# Recognizing a strand and its flanking loops on SecB

The preprotein translocase subunit SecB from Flavobacteriaceae, represented here by what may be a single domain, poses a problem of mixed chemistry. The site combines β-strands, nonpolar side chains and charged loops, so a binder must cover greasy surface while compensating the polar groups it takes out of water. The binder here is a nanobody. All structures and binding effects are computational estimates that await experimental testing.

Target sequence: MKKSDISIEIFNAKALSFQVNNDNVFEGDLKFENINIALNSEFQIDEKNSAVGVKIDLTVILKENEKDLFGLSSFFEFGVYDLKDVLIKKDKNNILDSKFARKLLNIAIGGSRGMLSVYLSSTQYKGFTLPIANIPDDFFED

Starting nanobody: QVQLVESGGGLVQVGGSLRLSCVVSGSIIIFYILGWYRQAPGKRREMVADIFNYDDINYAGSVKGRFTISRDNAKKTSYLQMNNVKPEDTGVYYCRLRLREDYWGQGTQVTVSS

Computed backbone of the complex, before any changes:
Amino acid sequence: MKKSDISIEIFNAKALSFQVNNDNVFEGDLKFENINIALNSEFQIDEKNSAVGVKIDLTVILKENEKDLFGLSSFFEFGVYDLKDVLIKKDKNNILDSKFARKLLNIAIGGSRGMLSVYLSSTQYKGFTLPIANIPDDFFED
Amino acid sequence: QVQLVESGGGLVQVGGSLRLSCVVSGSIIIFYILGWYRQAPGKRREMVADIFNYDDINYAGSVKGRFTISRDNAKKTSYLQMNNVKPEDTGVYYCRLRLREDYWGQGTQVTVSS
Repeated sequence: MKKSDISIEIFNAKALSFQVNNDNVFEGDLKFENINIALNSEFQIDEKNSAVGVKIDLTVILKENEKDLFGLSSFFEFGVYDLKDVLIKKDKNNILDSKFARKLLNIAIGGSRGMLSVYLSSTQYKGFTLPIANIPDDFFED
Repeated sequence: QVQLVESGGGLVQVGGSLRLSCVVSGSIIIFYILGWYRQAPGKRREMVADIFNYDDINYAGSVKGRFTISRDNAKKTSYLQMNNVKPEDTGVYYCRLRLREDYWGQGTQVTVSS
């Protein structure tokens, strides 16, 4: 079985928290050129249960004053069949193969984009959509 | 929990060079705002250099052309290369990581001597 054919399923997908800063008066569209996006992730490997957890922390920050506009934390649990086939030993720990980790991360970011759109729909930021991110290989967690 | 540890500070002669390092621990995958700030005695902490998004790098005017910020994702390390240092560069240098919260290192002293 090729690594690209590793079977996965989503065991859980949930929002952990959502914050919106209503102190800012904003007019017009949020554009990528006017904001910074802080996005980080943590992976949790559960070899016993052949599962990988992916936490996404996302914050959108206005460039001009570095104030938070809104943020979302989310969590995704994946069942990964043949998990050992996508683990790589590094130092004294097992980590995910980087291409496989990117696959899970892209799914989790996509899910987070959807959650965020729903949460923002009742705020002054409705209509904002998280841009599609091109995640380079050299930014993955080792 | 995200943590930042600076190193590489010390005494450096005017015109010399020094490289500061900041090791970031915790899970960091995507974009974040990573920067170096400094505080001279009796002054406010000021931005020296920031990296945000991919290649959006900003320098304070006083260091542009002399300092270079970079990162090594494999080592989870940010660098500030300080070249042609001046007495005005003396101060405590702090590594900053902006996610949902601001994370700051403990600071590393740089002293420029004549």

Residues are numbered sequentially along each chain, not by an antibody scheme. Each trial is compared with the parent sequence, the best design up to that point.

## Serine in place of Asn53

The binder's Asn53, in CDR2, only grazes the target's Phe32, Ile35, Asn36, Ile37 and Lys63. Serine is predicted to be beneficial and enters the parent sequence. It nestles against target Asn36 and Ile37, hydrogen bonding to Asn36 and the Ile37 backbone, while binder Tyr32 gains a backbone bond to Ile37. The shorter side chain probably lets the loop approach the strand more closely.

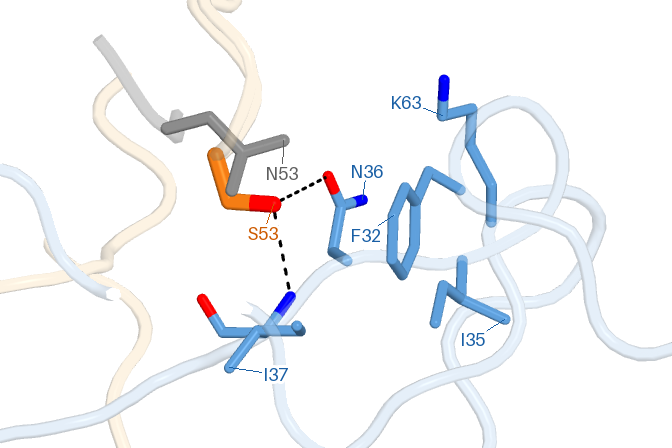
Serine (orange) in place of Asn53 (gray), with target Phe32, Ile35, Asn36, Ile37 and Lys63 (blue). Dashes in these pictures mark polar contacts in a single prediction; some don't hold up in repeat predictions, and the text doesn't count them.

## Threonine in place of Ile29

In CDR1, Ile29 makes marginal contact with the target's Leu39, Asn40 and Phe139. The change is predicted to be strongly deleterious, and no reliable binding arrangement emerges. Such light contacts do not explain this, though a hydroxyl may disturb nonpolar packing that shapes the loop.

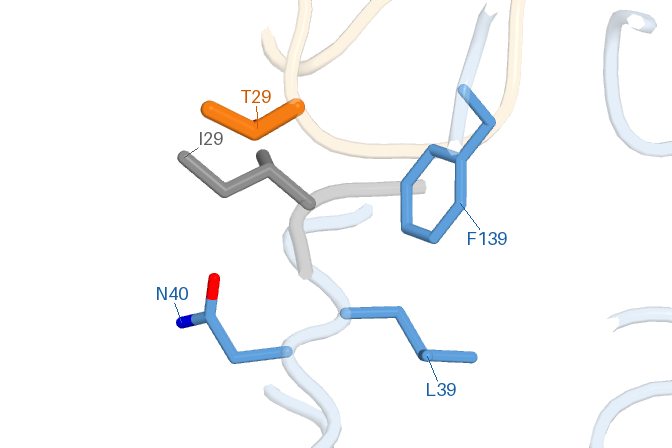
Threonine in place of Ile29, with target Leu39, Asn40 and Phe139.

## Serine in place of Arg96

Arg96, in CDR3, forms a salt bridge with the target's Glu66. Serine is predicted to be highly deleterious, leaving the nanobody's placement uncertain. A short, uncharged side chain presumably cannot reach or compensate the carboxylate.

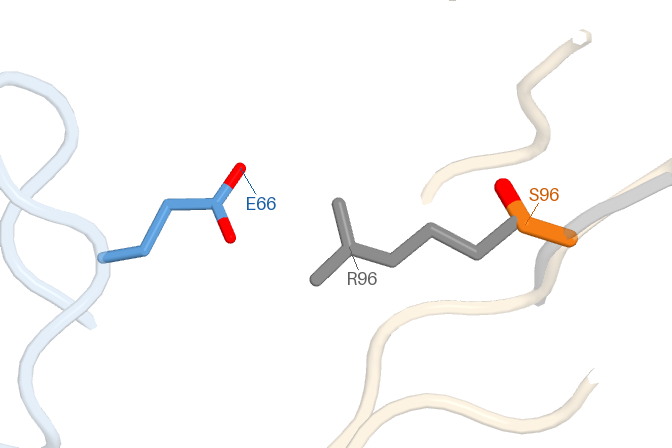
Serine in place of Arg96, overlaid on the parent's pose, with target Glu66.

## Asparagine in place of Ser27, serine in place of Arg96

The binder's Ser27 hydrogen bonds to target Asn40, and its Arg96 pairs with target Glu66. Together the changes are predicted to be strongly deleterious, with no dependable model of the complex. Serine at 96 does as much alone, so asparagine's own effect is unknown.

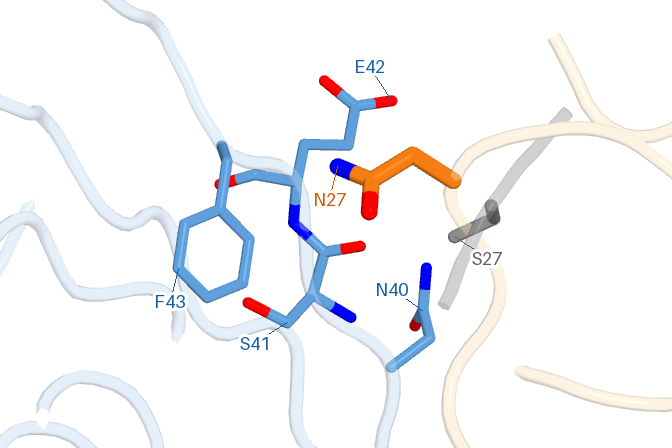
Asparagine in place of Ser27, overlaid on the parent's pose, with target Asn40, Ser41, Glu42 and Phe43.

## Tyrosine in place of Phe52

The ring of Phe52, in CDR2, rests against the target's Asn36 and Lys63. Tyrosine is predicted to be beneficial and is carried forward. Its partners are the same, so the contacts do not explain the gain; a hydroxylated ring may simply suit these polar neighbors better.

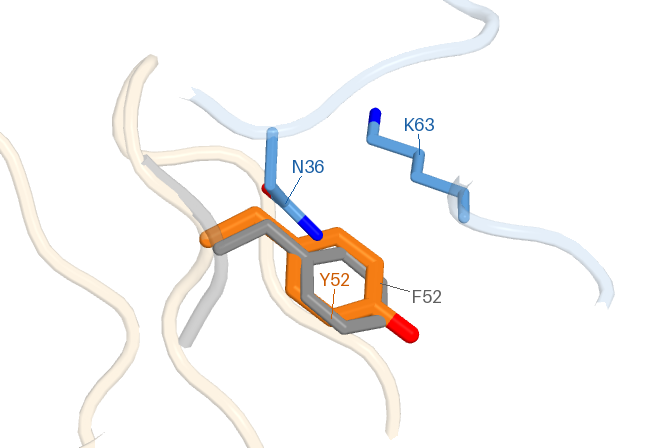
Tyrosine in place of Phe52, with target Asn36 and Lys63.

## Valine in place of Ile29

The binder's Ile29 still lies just within reach of target Leu39, Asn40 and Phe139. This change is predicted to be beneficial, and valine joins the parent sequence. Its contacts remain faint, and binder Tyr32 even loses its backbone bond to target Ile37, leaving the gain unexplained. Because valine and threonine have nearly the same shape, their opposite outcomes suggest that this position needs to be nonpolar.

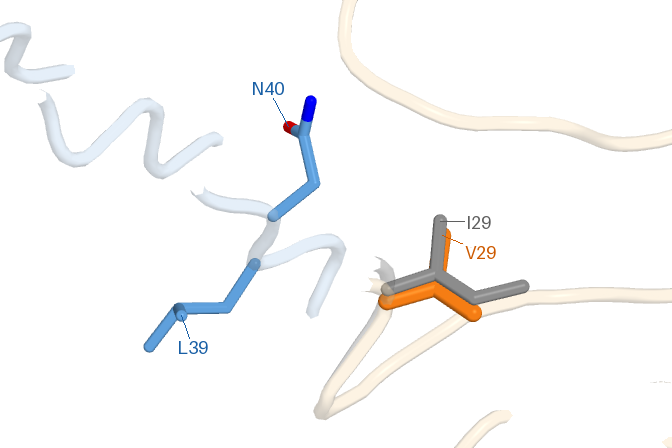
Valine in place of Ile29, with target Leu39 and Asn40.

## Leucine in place of Tyr32

Tyr32, in CDR1, now only brushes the target's Ile37. Leucine is predicted to be severely deleterious, and the binding mode becomes unclear. Direct contact cannot account for this; the aromatic ring may support the nanobody's own loops.

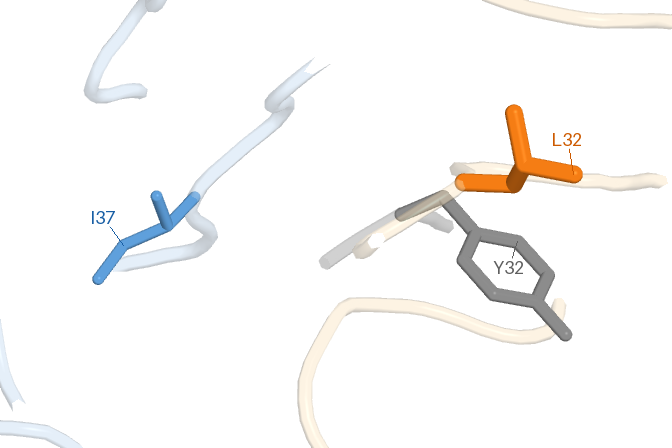
Leucine in place of Tyr32, with target Ile37.

## Proline in place of Arg100

From CDR3, Arg100 hydrogen bonds to the target's Thr59 and Ser73 and to the backbone of Leu58. A strongly deleterious effect is predicted for proline, which yields no trustworthy complex. Proline donates no hydrogen bonds and restricts the backbone, and either property could be responsible.

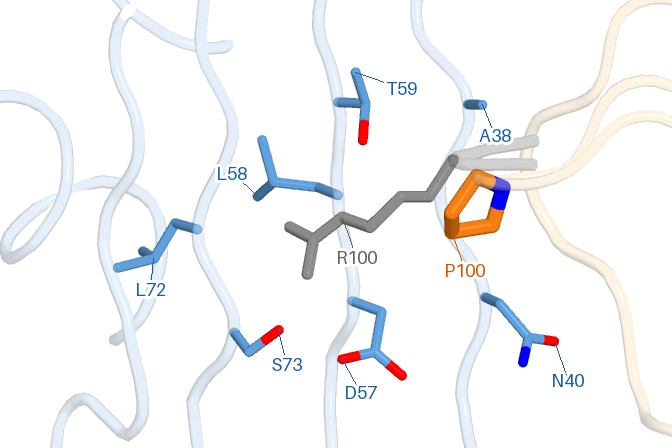
Proline in place of Arg100, with target residues including Leu58, Thr59, Leu72 and Ser73.

## Lysine in place of Tyr32

The binder's Tyr32 has just its glancing contact with target Ile37. Lysine is predicted to be highly deleterious. It restores the backbone bond to Ile37, but binder Ser53 loses a hydrogen bond to target Asn36, and binder Ile28 loses its packing against target Ser41. As with leucine, the missing ring may matter to loop shape.

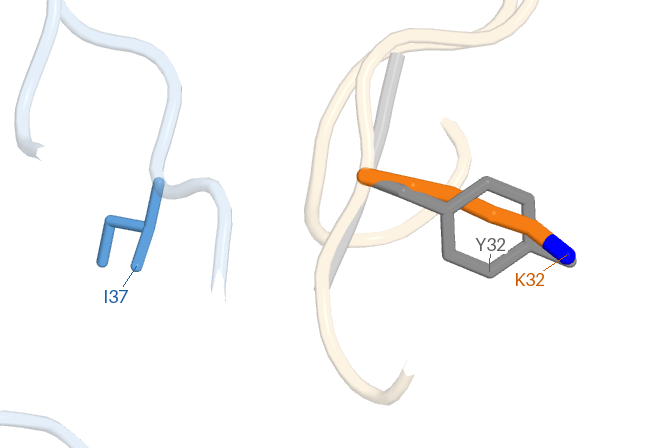
Lysine in place of Tyr32, with target Ile37.

## Arginine in place of Ile30

Ile30, in CDR1, pairs backbone to backbone with the target's Leu39 and lies against Leu39, Asn40, Leu105 and Ile109. Arginine is predicted to be strongly deleterious, with no credible docked arrangement. Burying a charge in this largely hydrophobic patch is probably too costly.

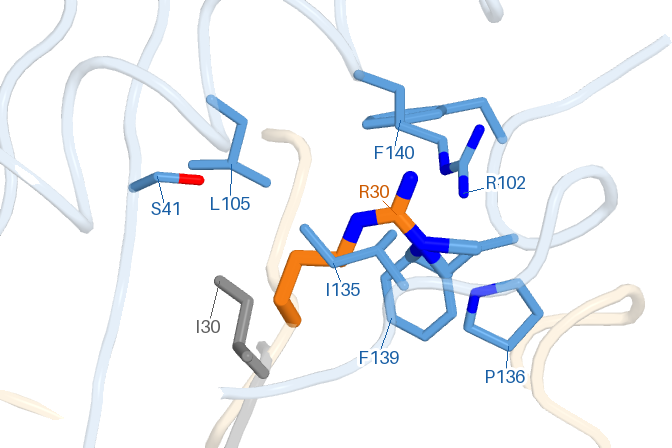
Arginine in place of Ile30, with target residues including Leu105, Ile135, Phe139 and Phe140.

## Tyrosine in place of Arg98

Arg98, in CDR3, leans on the target's Ile61, hydrogen bonds to the Glu66 backbone and forms a salt bridge with Asp68. The change is predicted to be severely deleterious, and the complex is poorly defined. Tyrosine could cover isoleucine, but it offers the acidic loop no countercharge, a likely cause of the loss.

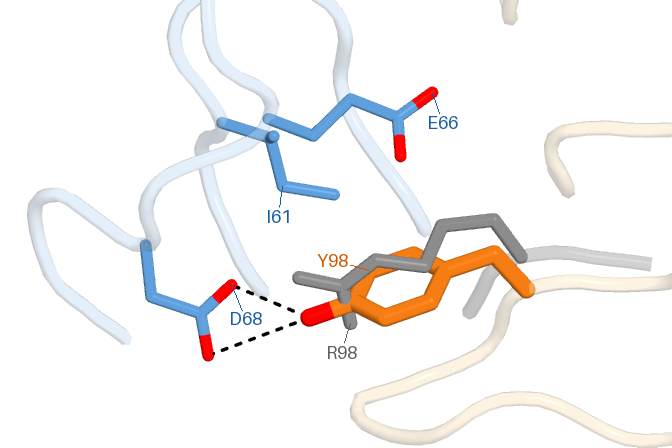
Tyrosine in place of Arg98, with target Ile61, Glu66 and Asp68.

## Phenylalanine in place of Ile33, isoleucine in place of Tyr52

The binder's Ile33 and Tyr52 both contact target Asn36, and Tyr52 also meets Lys63. The pair of changes is predicted to be highly deleterious and gives no reliable placement. Added bulk at 33 or the lost ring at 52 could spoil the fit, and this trial cannot separate them.

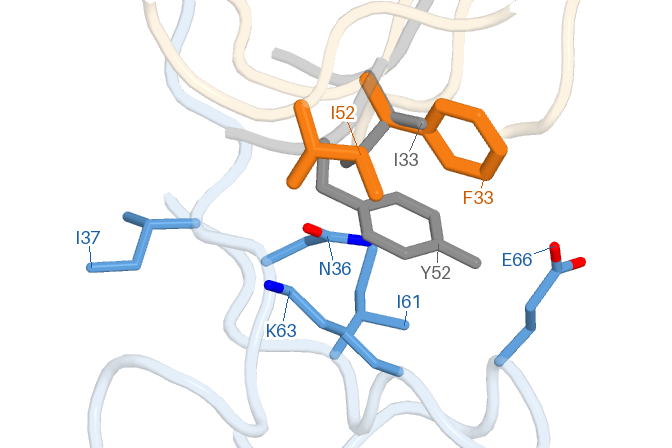
Phenylalanine in place of Ile33 and isoleucine in place of Tyr52, with target residues including Asn36 and Lys63.

## Alanine in place of Ser27 and of Ser53

The binder's Ser27 hydrogen bonds to target Asn40, and its Ser53 to target Asn36 and Ile37. Removing both hydroxyls is predicted to be strongly deleterious, leaving the binding geometry unresolved. Polar anchors at both ends of this stretch of strand are probably lost, though neither change can be blamed individually.

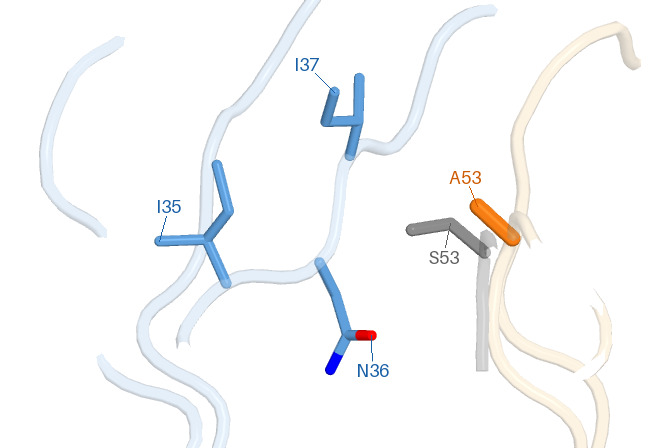
Alanine in place of Ser53, with target Ile35, Asn36 and Ile37.

## Tyrosine in place of Arg96

The parent sequence retains the salt bridge from its Arg96 to target Glu66. Tyrosine is predicted to be highly deleterious, and no convincing complex results. Since large and small uncharged replacements fare alike, the positive charge appears to matter more than bulk.

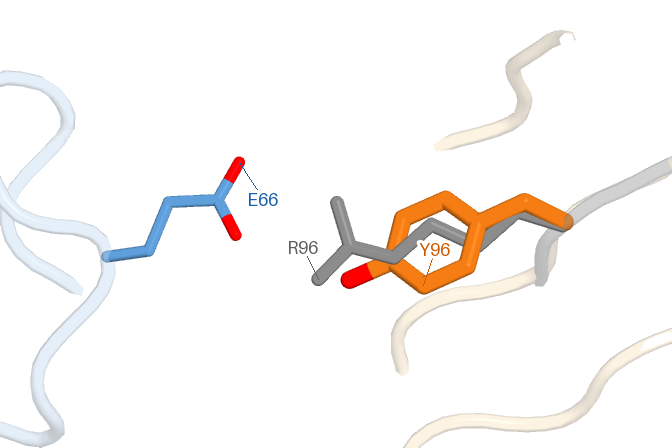
Tyrosine in place of Arg96, overlaid on the parent's pose, with target Glu66.

## Glutamine in place of Ser53

The binder's Ser53 fits closely against target Asn36 and Ile37, hydrogen bonding to both. For glutamine, the predicted effect is strongly deleterious. It still touches Asn36 but bonds to the backbone of target Ile35 instead, while binder Tyr52 leaves target Lys63 and binder Tyr54 leaves target Ile37 and Pro131. Like the original asparagine, it seems too long to let CDR2 settle.

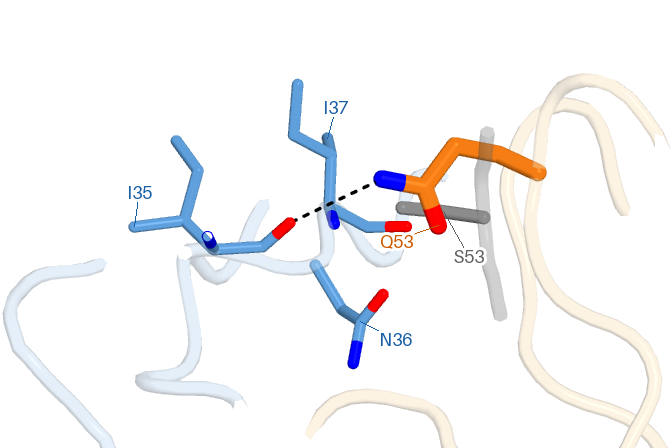
Glutamine in place of Ser53, with target Ile35, Asn36 and Ile37.

## Isoleucine in place of Leu34, phenylalanine in place of Tyr54

Leu34, in CDR1, has no persistent contact with the target, whereas Tyr54, in CDR2, lies against the target's Phe32, Ile37 and Pro131. The combination is predicted to be beneficial, and both changes enter the parent sequence. Phe54 keeps the same partners, and Ile34 stays out of the interface. A ring without a hydroxyl may suit this nonpolar patch, or isoleucine may improve internal packing; neither is tested alone.

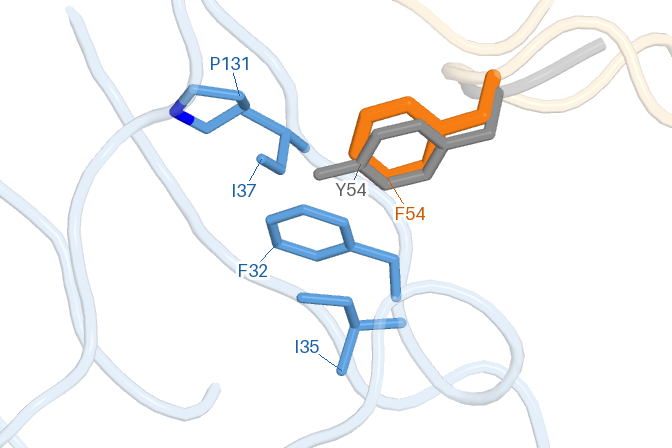
Phenylalanine in place of Tyr54, with target Phe32, Ile35, Ile37 and Pro131.

## Lysine in place of Leu99

Leu99, in CDR3, covers the target's Ala38 and Asn40. Lysine is predicted to be severely deleterious, and the nanobody finds no well-defined position. A flexible, charged chain is probably a poor substitute for compact hydrocarbon on this uncharged part of the strand.

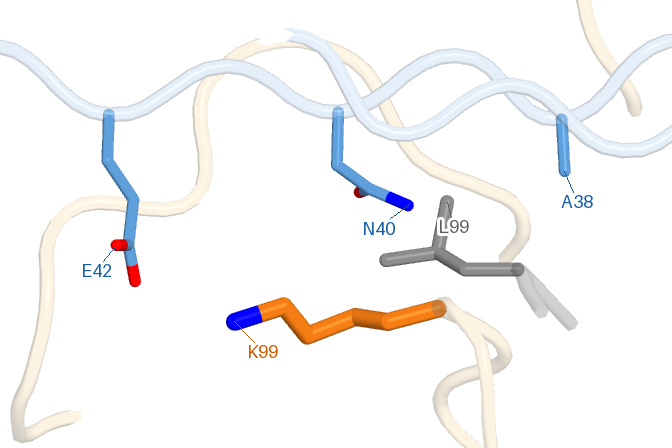
Lysine in place of Leu99, with target Ala38, Asn40 and Glu42.

## Threonine in place of Ile28

Ile28, in CDR1, shares a backbone hydrogen bond with the target's Ser41 and contacts Ser41, Phe43, Phe139 and Phe140. Threonine is predicted to be essentially neutral, and the parent sequence keeps isoleucine. The backbone bond survives and the Phe43 contact disappears, while binder Ser27 gains a hydrogen bond to target Glu42. The gain and loss may roughly cancel.

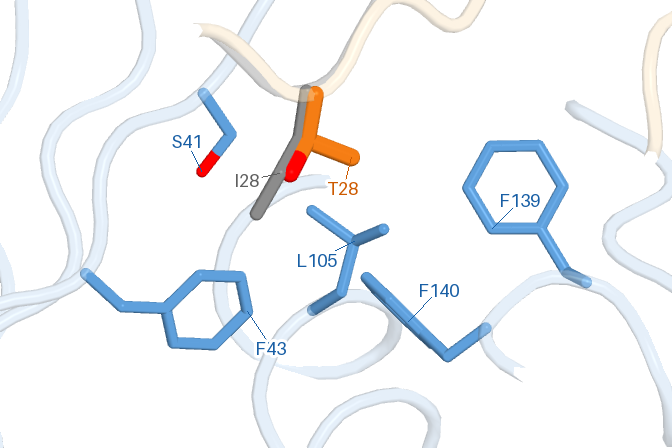
Threonine in place of Ile28, with target Ser41, Phe43, Leu105, Phe139 and Phe140.

## The resulting nanobody

The best design carries Val29, Ile34, Tyr52, Ser53 and Phe54. It has a confidently modelled interface and is predicted to be far better than the starting nanobody.

Final sequence: QVQLVESGGGLVQVGGSLRLSCVVSGSIVIFYIIGWYRQAPGKRREMVADIYSFDDINYAGSVKGRFTISRDNAKKTSYLQMNNVKPEDTGVYYCRLRLREDYWGQGTQVTVSS

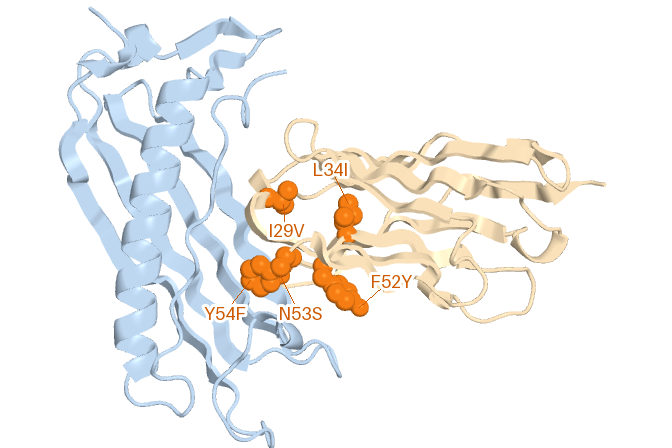
The final complex, with the target pale blue, the binder pale orange and side chains that differ from the start as orange spheres.

## What this target wants from a binder

The predictions favor a CDR1 whose backbone pairs with the target's Leu39 and Ser41 through binder positions 28, 30 and 31. Hydrophobic Ile30 and Phe31 cover the adjoining surface, Ser27 bonds to target Asn40, and position 28 tolerates threonine. Valine at 29 and tyrosine at 32 are preferred despite making little contact.

In CDR2, they favor a small hydrogen-bonding serine at 53 between aromatic rings: tyrosine at 52 beside target Asn36 and Lys63, and phenylalanine at 54, so far supported only together with Ile34. In CDR3, they favor arginines at 96 and 98 for the target's Glu66 and Asp68, nonpolar leucine at 99, and arginine at 100 for target Thr59 and Ser73.

The changes to avoid, by these predictions, are a hydroxyl at binder position 29, positive charge at 30 or 99, loss of the ring at 32, a longer side chain at 53, and loss of the contacting CDR3 arginines.